Student: The target is an AsnC family transcriptional regulator from Pararhodobacter oceanensis: MQCVFVQFRCTPGKTYEVATAIYDREIVSELFSTSGDWDLIAKVYIPDDADVGHYLSENLFDVPHISRTLTTMTYKAF

The starting binder is a nanobody: QVQLVESGGGLVQPGGSLRLSCVDSRSISDDYVMNWYRQAPGKERELVAALIGKTLIIYADSVKGRFTISRDNAKNTVYLQMRDLKPEDTAVYYCNLYGPGRRDDAPWGQGTQVTVSS

The predicted pose of the binder on its target:
Amino acid sequence: MQCVFVQFRCTPGKTYEVATAIYDREIVSELFSTSGDWDLIAKVYIPDDADVGHYLSENLFDVPHISRTLTTMTYKAF
Amino acid sequence: QVQLVESGGGLVQPGGSLRLSCVDSRSISDDYVMNWYRQAPGKERELVAALIGKTLIIYADSVKGRFTISRDNAKNTVYLQMRDLKPEDTAVYYCNLYGPGRRDDAPWGQGTQVTVSS
């Protein structure tokens, strides 16, 4: 499994709708609200044989009211 | 068939406190979405508070700092602690709980009335 973090900026007033829609996709292990320029951060586990960009686009990024995303890749600990 | 029961409402003066409880006949777990809504007469039902999975809490702006959502999985119970109550908090309060991806299966109870008046 690959581990990535995805930050979301939501349409103002729509954070609950986005958060519950993301959570219902059942691929997010943890979901937090954040301060600053982003509204949410999600920890996502992705199959090792999947392309990260396509997997996220097919499973998360079609949720309505997301205005921006930032995906941060991680590496296994040594 | 009992599904979901809200309780703890009542008549309280402005500035008072109440703790609402929601008991679900289904087992609840750490991955549930747990919501409190309210509906005043002649208005649409509105979200008050949500606890999404283990850590994500969202409050309506009108209740931030005054209301706290929490849960006790051992008792299959979700709570809404309300402090500094105001007349505009007067409504029937409903809880709504579901597992991930099971939103359409989520039942509604009868609700519990909260009335804030001097």

How does it sit?

Tutor: Plausible as they are, all structures and binding effects here are computed, not measured. Numbering is sequential along each chain, with no antibody scheme.

The nanobody covers a target helix and a nearby strand. Its Asn35, Tyr37, Leu47, Ala50, Ile52 and Ile58 surround target Tyr16, while Val33, Ile52 and Pro100 lie against target Tyr23. In CDR2, Thr55 and Leu56 meet the strand; in CDR3, Gly101 and Arg103 engage target Asp24.

Student: Is the nanobody's Tyr32Phe, Tyr98Ser mutant a weaker or stronger partner?

Tutor: Far weaker, the predictions say. Tyr32 in CDR1 only grazes target Tyr23, and Tyr98 in CDR3 grazes target Thr20 and Asp24, yet the mutant has no reliable placement. Such light contacts don't explain that.

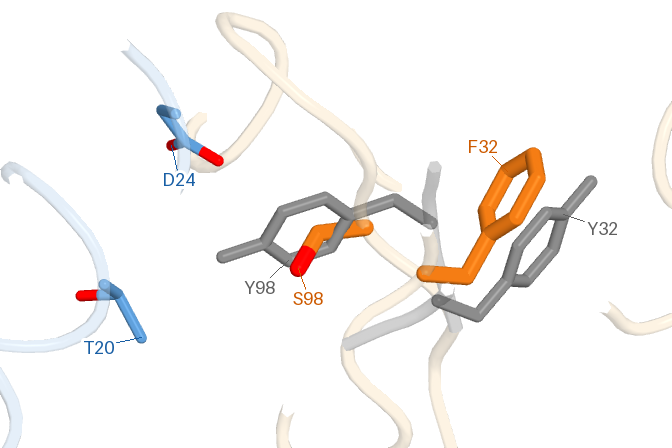
Tyr98Ser and Tyr32Phe overlaid on the reference pose near target Thr20 and Asp24, with old side chains gray, new ones orange and target residues blue. The close-ups each come from a single predicted structure, whose polar contacts are dashed; a bond that most other predictions lack is treated as absent in the text.

Student: Are Asp30Val and Arg103Leu likely to reinforce the interaction?

Tutor: No, they are predicted to undermine it badly. The pose becomes uncertain. Asp30 hardly meets the target, but Arg103 hydrogen-bonds to target Thr20 and forms a salt bridge with Asp24, and leucine can do neither.

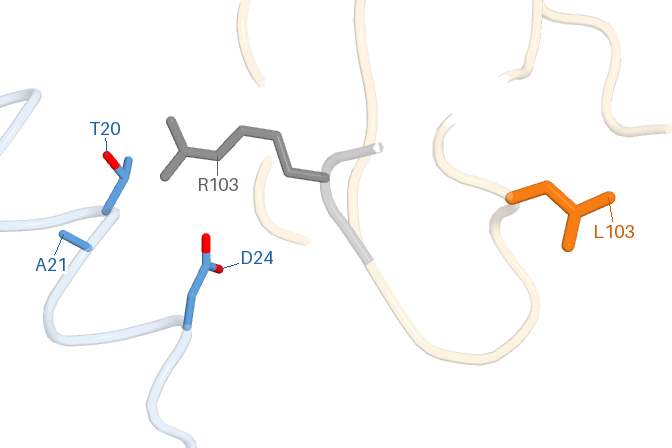
Arg103Leu overlaid on the reference pose, with target Thr20, Ala21 and Asp24.

Student: Is binding lost with Tyr98Asn and Gly101Ala?

Tutor: Yes, predicted binding declines steeply, leaving no clear pose. Gly101's backbone hydrogen-bonds to target Asp24, perhaps in a shape alanine disfavors, though either change could be responsible.

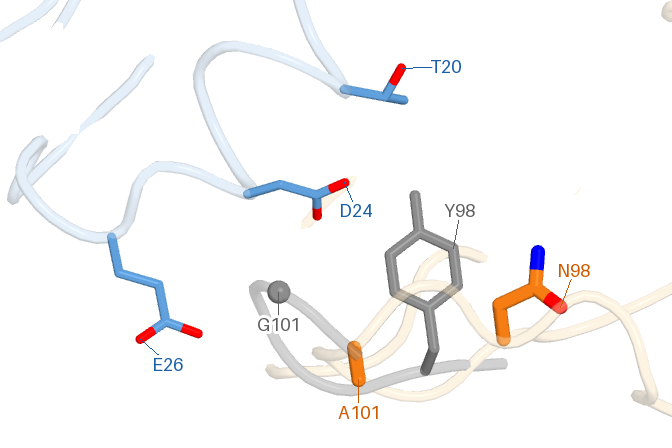
Gly101Ala and Tyr98Asn, with target Thr20, Asp24 and Glu26.

Student: Is binding diminished in the Asp30Leu, Thr55Phe mutant?

Tutor: Yes, greatly diminished in the prediction, with no settled placement. Thr55 hydrogen-bonds to target Leu31's backbone and rests on Phe32. A phenyl ring may be too bulky there.

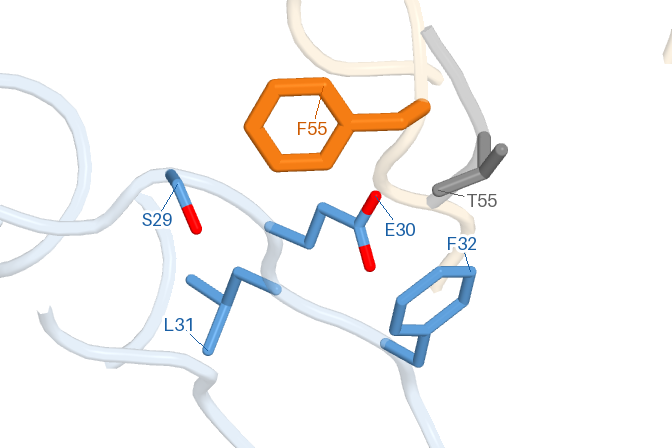
Thr55Phe, with target Ser29 through Phe32.

Student: What do Asp31Met and Tyr98Lys do to binding?

Tutor: They sharply weaken modelled binding, and the pose is unresolved. Asp31 bonds to target Tyr23 through its own backbone, which methionine shares, and lysine might have suited target Asp24, so the contacts offer no explanation.

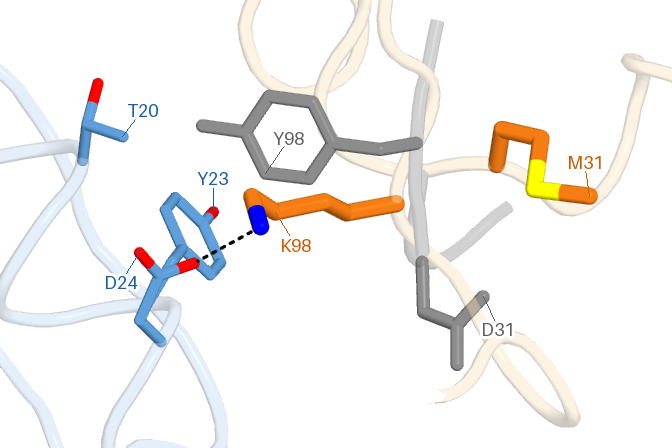
Tyr98Lys and Asp31Met, with target Thr20, Tyr23 and Asp24.

Student: Is the Asp31Leu, Val33Gln mutant a weaker or stronger partner?

Tutor: Much weaker, as computed, with no dependable pose. Val33 in CDR1 sits against target Tyr23, where a longer, polar side chain may fit poorly.

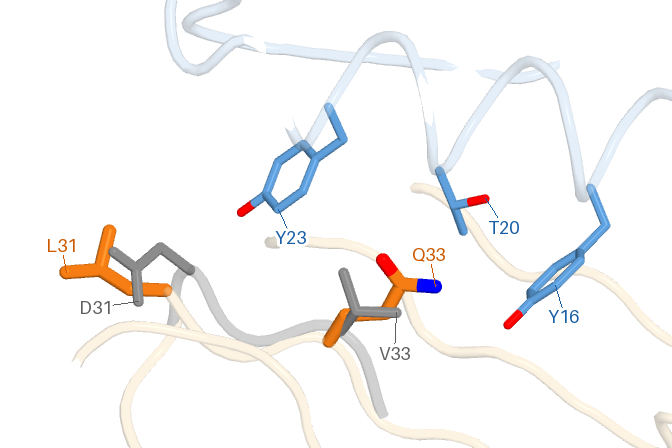
Val33Gln and Asp31Leu overlaid on the reference pose, with target Tyr16, Thr20 and Tyr23.

Student: Are Val33His and Ile58Tyr likely to reinforce the interaction?

Tutor: No, it is expected to suffer severely, and the placement is doubtful. Val33 touches target Tyr23, and Ile58 touches target Thr15 and Tyr16. Rings at these positions may crowd the helix.

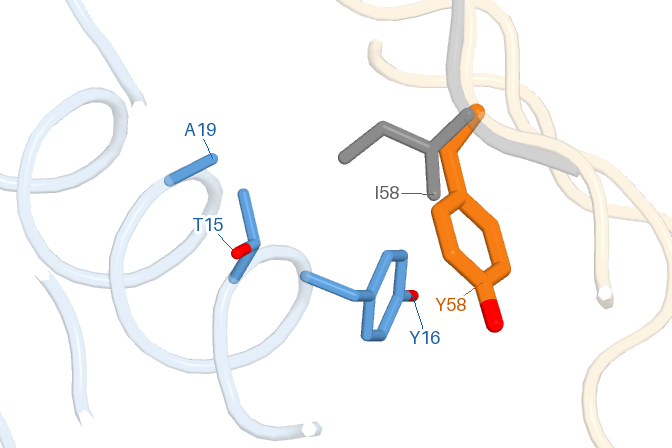
Ile58Tyr overlaid on the reference pose, with target Thr15, Tyr16 and Ala19.

Student: Is binding lost with Asp31Lys and Leu56Ala?

Tutor: No, predicted binding is gained, and this mutant replaces the starting design as the reference. Lys31 keeps the backbone bond to target Tyr23. Ala56 gives up leucine's contacts with target Ser33 and Leu40, still touches Leu31 and Phe32, and adds a backbone-to-backbone hydrogen bond with Leu31. The binder's Ile57 backbone now bonds to target Ser33, while Ile52 trades target Tyr16 for Ala19. The smaller residue may let CDR2 approach the strand, though Lys31 could contribute.

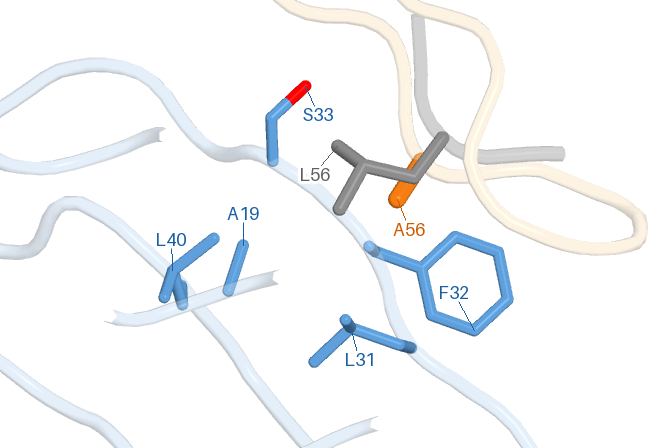
Leu56Ala, with target Ala19, Leu31, Phe32, Ser33 and Leu40.

Student: Is binding diminished with Ile52Tyr and Ala56Gly?

Tutor: Yes, modelled binding is heavily diminished, and no convincing pose emerges. Tyrosine may overfill Ile52's space against target Ala19, Thr20 and Tyr23, while glycine removes Ala56's methyl beside the strand and may loosen the loop.

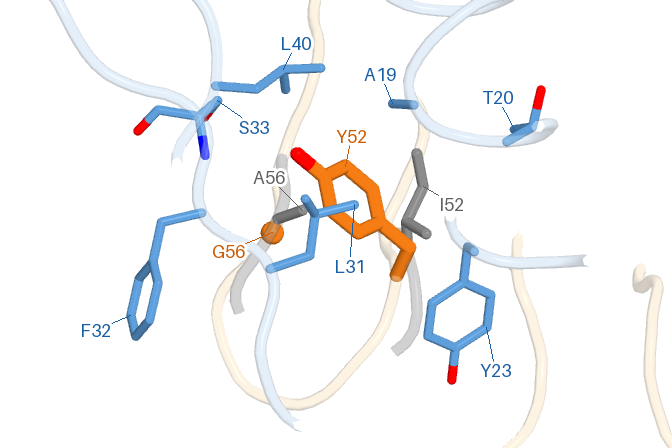
Ile52Tyr and Ala56Gly overlaid on the reference pose, with target residues including Ala19, Tyr23, Leu31 and Phe32.

Student: What do Tyr32Glu and Pro100Leu do to binding?

Tutor: They greatly weaken predicted binding, leaving the orientation unclear. Tyr32 only brushes the target, whereas Pro100 lies against target Tyr23 and Glu26. Its rigid ring may also shape CDR3.

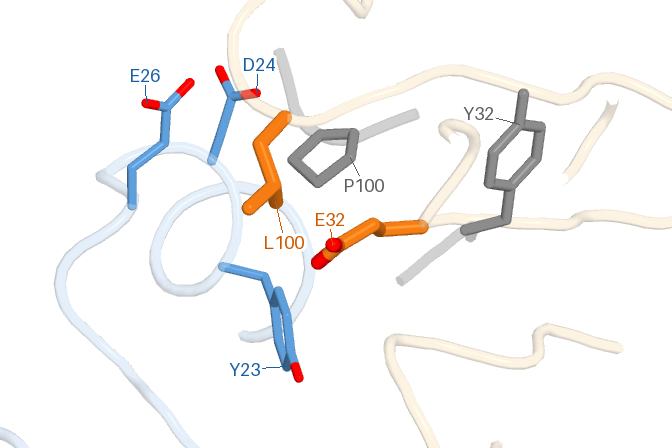
Pro100Leu and Tyr32Glu, with target Tyr23, Asp24 and Glu26.

Student: Is the Val33Asn, Ile57Ser mutant weaker or stronger?

Tutor: Far weaker, by prediction, without a trustworthy pose. Ile57 bonds to target Ser33 through its backbone, as serine could. Losing Val33's nonpolar contact with target Tyr23 is a plausible cause, since glutamine and histidine also accompany losses there.

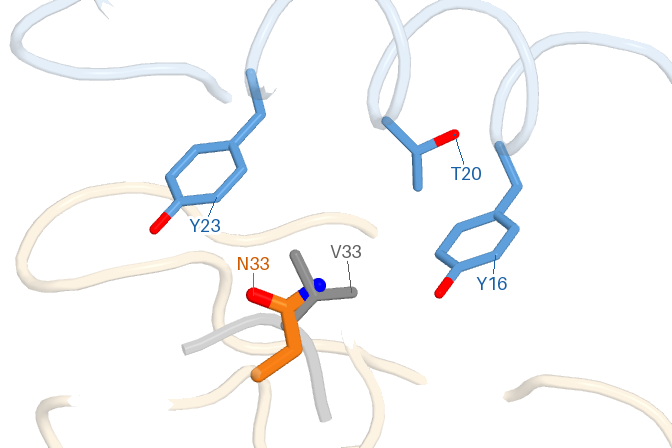
Val33Asn, with target Tyr16, Thr20 and Tyr23.

Student: Are Lys31Phe and Ala56Gln likely to reinforce the interaction?

Tutor: No, the computed interaction is badly undermined and its geometry uncertain. Lys31's bond to target Tyr23 uses only its backbone, but glutamine at 56 may push CDR2 away from target Leu31 and Phe32.

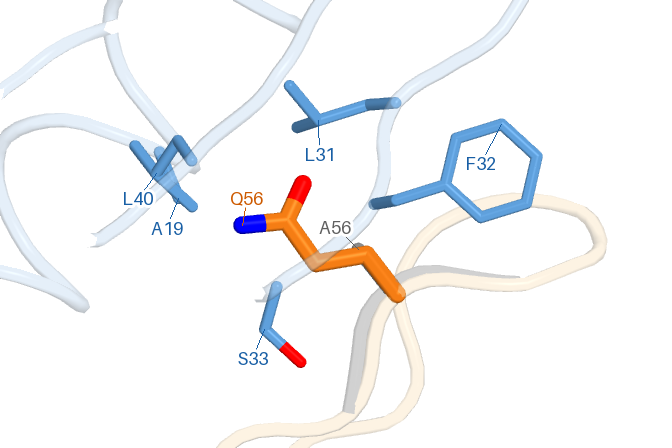
Ala56Gln overlaid on the reference pose, with target residues including Leu31, Phe32 and Ser33.

Student: Is binding lost with Pro100Leu and Gly101Ser?

Tutor: Yes, expected binding falls sharply, with no firm placement. Proline and glycine have unusual backbone preferences, which may hold this turn against target Tyr23, Asp24 and Glu26.

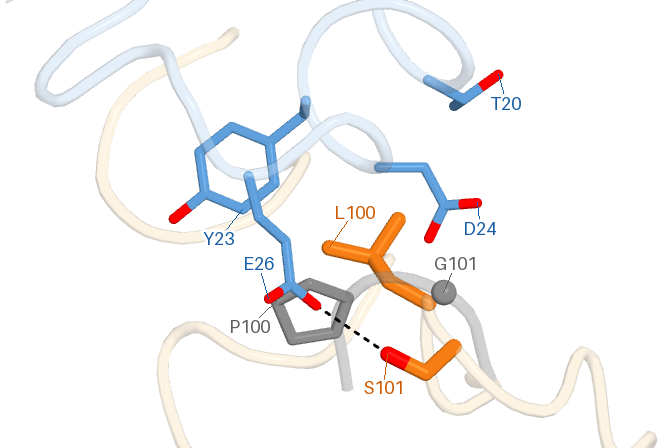
Pro100Leu and Gly101Ser, with target Thr20, Tyr23, Asp24 and Glu26.

Student: Is binding diminished with Met34Asp and Thr55Ser?

Tutor: No, predicted binding is enhanced, making this the reference. Ser55 still touches target Phe32 but loses threonine's hydrogen bond to Leu31, and neither residue at binder position 34 steadily touches the target. The contacts don't explain the gain. Position 34 usually faces a nanobody's core, so aspartate there could hinder folding.

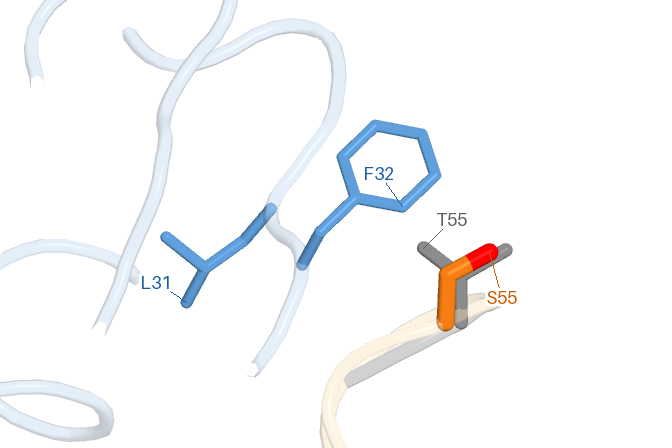
Thr55Ser, with target Leu31 and Phe32.

Student: What do Ser55Thr and Gly99Pro do to binding?

Tutor: Nothing notable; modelled binding holds steady, and the reference stays. Thr55 regains the bond to target Leu31, while position 99 in CDR3 makes no lasting contact either way. That bond may matter little, unless proline offsets it.

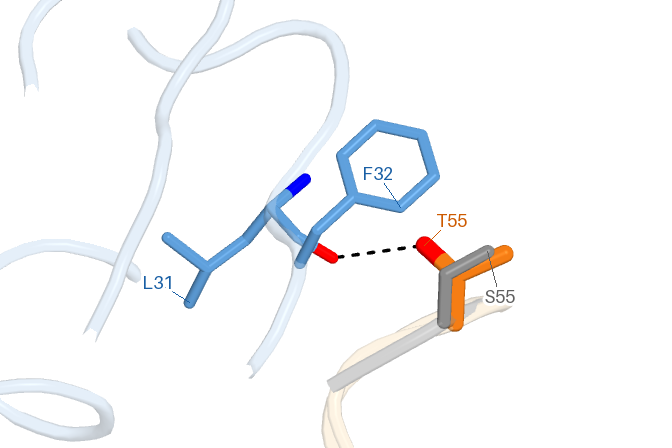
Ser55Thr, with target Leu31 and Phe32.

Student: Is the Tyr98Arg, Gly99Pro mutant a weaker or stronger partner?

Tutor: Stronger, the predictions suggest, and it becomes the reference. Where Tyr98 skimmed the helix, Arg98 forms a salt bridge with target Asp24, although Arg103 loses its hydrogen bond to target Thr20. Pro99 has no steady contact but may stiffen the loop. The bridge plausibly helps, yet the Lys98 mutant fared poorly, so arginine's shape or the accompanying changes may matter beyond charge.

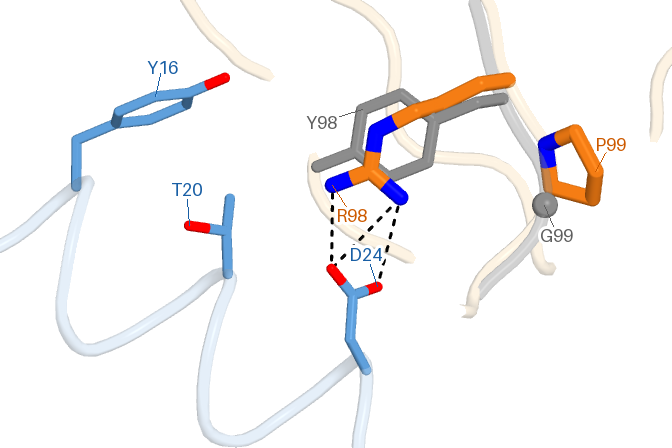
Tyr98Arg and Gly99Pro, with target Tyr16, Thr20 and Asp24.

Student: Are Tyr32Asp and Asp104Glu likely to reinforce the interaction?

Tutor: No, it is predicted to stay about the same, so neither is kept. Position 32 still only grazes target Tyr23, and 104 in CDR3 still has no steady contact.

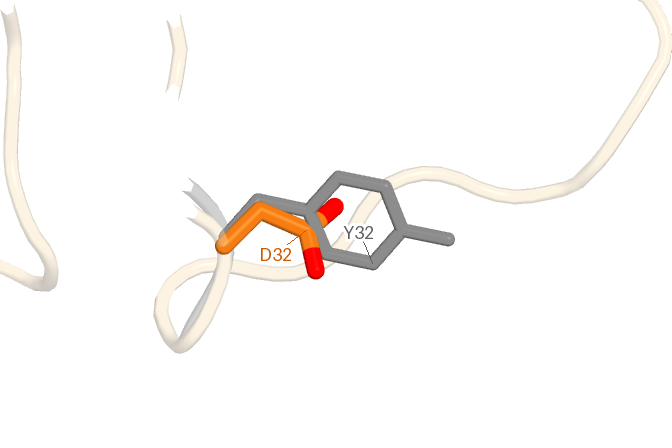
Tyr32Asp, with no target residue close enough to draw.

Student: Is binding lost with Ile58Thr and Pro100Tyr?

Tutor: Yes, computed binding declines severely, and the pose is undefined. Threonine offers target Thr15 and Tyr16 less nonpolar surface than Ile58, and tyrosine may not fit Pro100's place against target Tyr23.

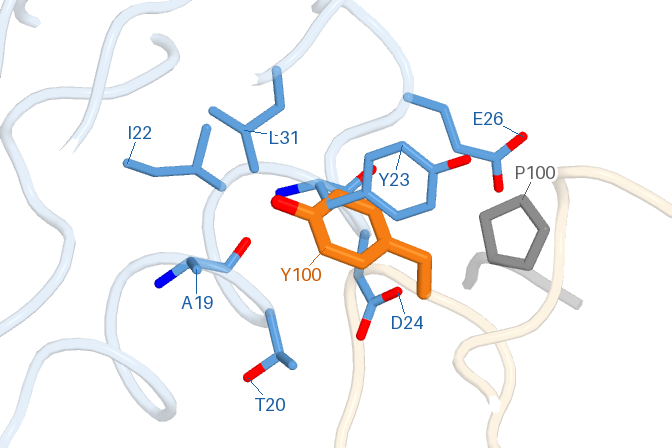
Pro100Tyr overlaid on the reference pose, with target residues including Tyr23, Asp24 and Glu26.

Student: Is binding diminished with Lys31Ile and Ile52Leu?

Tutor: Yes, greatly diminished in the prediction. Yet Ile31 keeps the backbone bond to target Tyr23, and Leu52 still touches target Ala19, Thr20 and Tyr23. Side-chain branching may matter, but the contacts leave the loss unexplained.

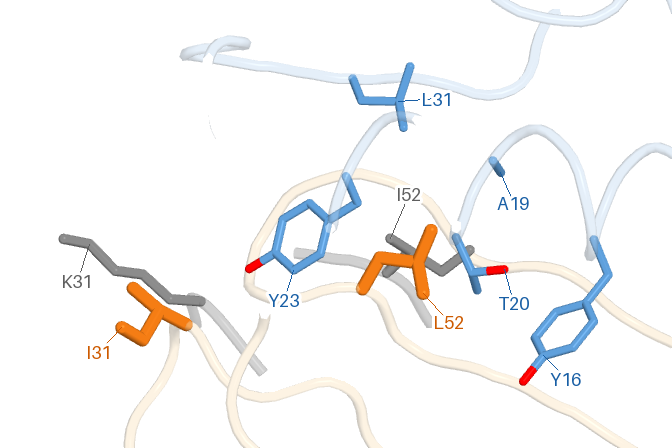
Ile52Leu and Lys31Ile, with target residues including Ala19, Thr20 and Tyr23.

Student: Which design comes out best overall?

Tutor: The one carrying Asp31Lys, Met34Asp, Thr55Ser, Leu56Ala, Tyr98Arg and Gly99Pro: QVQLVESGGGLVQPGGSLRLSCVDSRSISDKYVDNWYRQAPGKERELVAALIGKSAIIYADSVKGRFTISRDNAKNTVYLQMRDLKPEDTAVYYCNLRPPGRRDDAPWGQGTQVTVSS

Its predicted binding is far better than the starting design's, with moderate confidence in the interface.

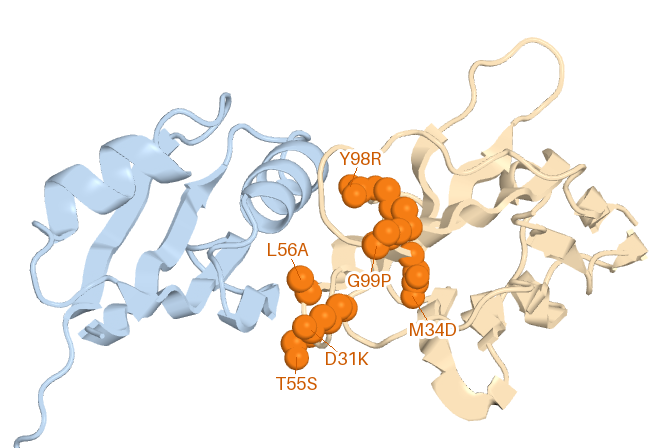
The final complex, target pale blue and binder pale orange, with side chains that differ from the start as orange spheres.

Student: What does this target want from a binder?

Tutor: The changes come in pairs, so individual preferences are inferences. Along the helix, the predictions favor compact nonpolar residues: Val33, Ile52 and Pro100 at target Tyr23, and Ile58 at target Tyr16. The binder's Asn35, Tyr37, Leu47 and Ala50 also hold Tyr16, but are untested.

At the strand, they favor alanine at 56 and serine or threonine at 55, with CDR2's backbone bonding to target Leu31 and Ser33. At target Asp24, they favor Arg98 for a salt bridge and Gly101 for a backbone bond.

They disfavor mutants with polar residues at binder position 33, aromatic rings at 52, 55 or 58, glycine or glutamine at 56, or replacements for Pro100, Gly101 or Arg103. Even a swap as mild as Ile52Leu deserves caution.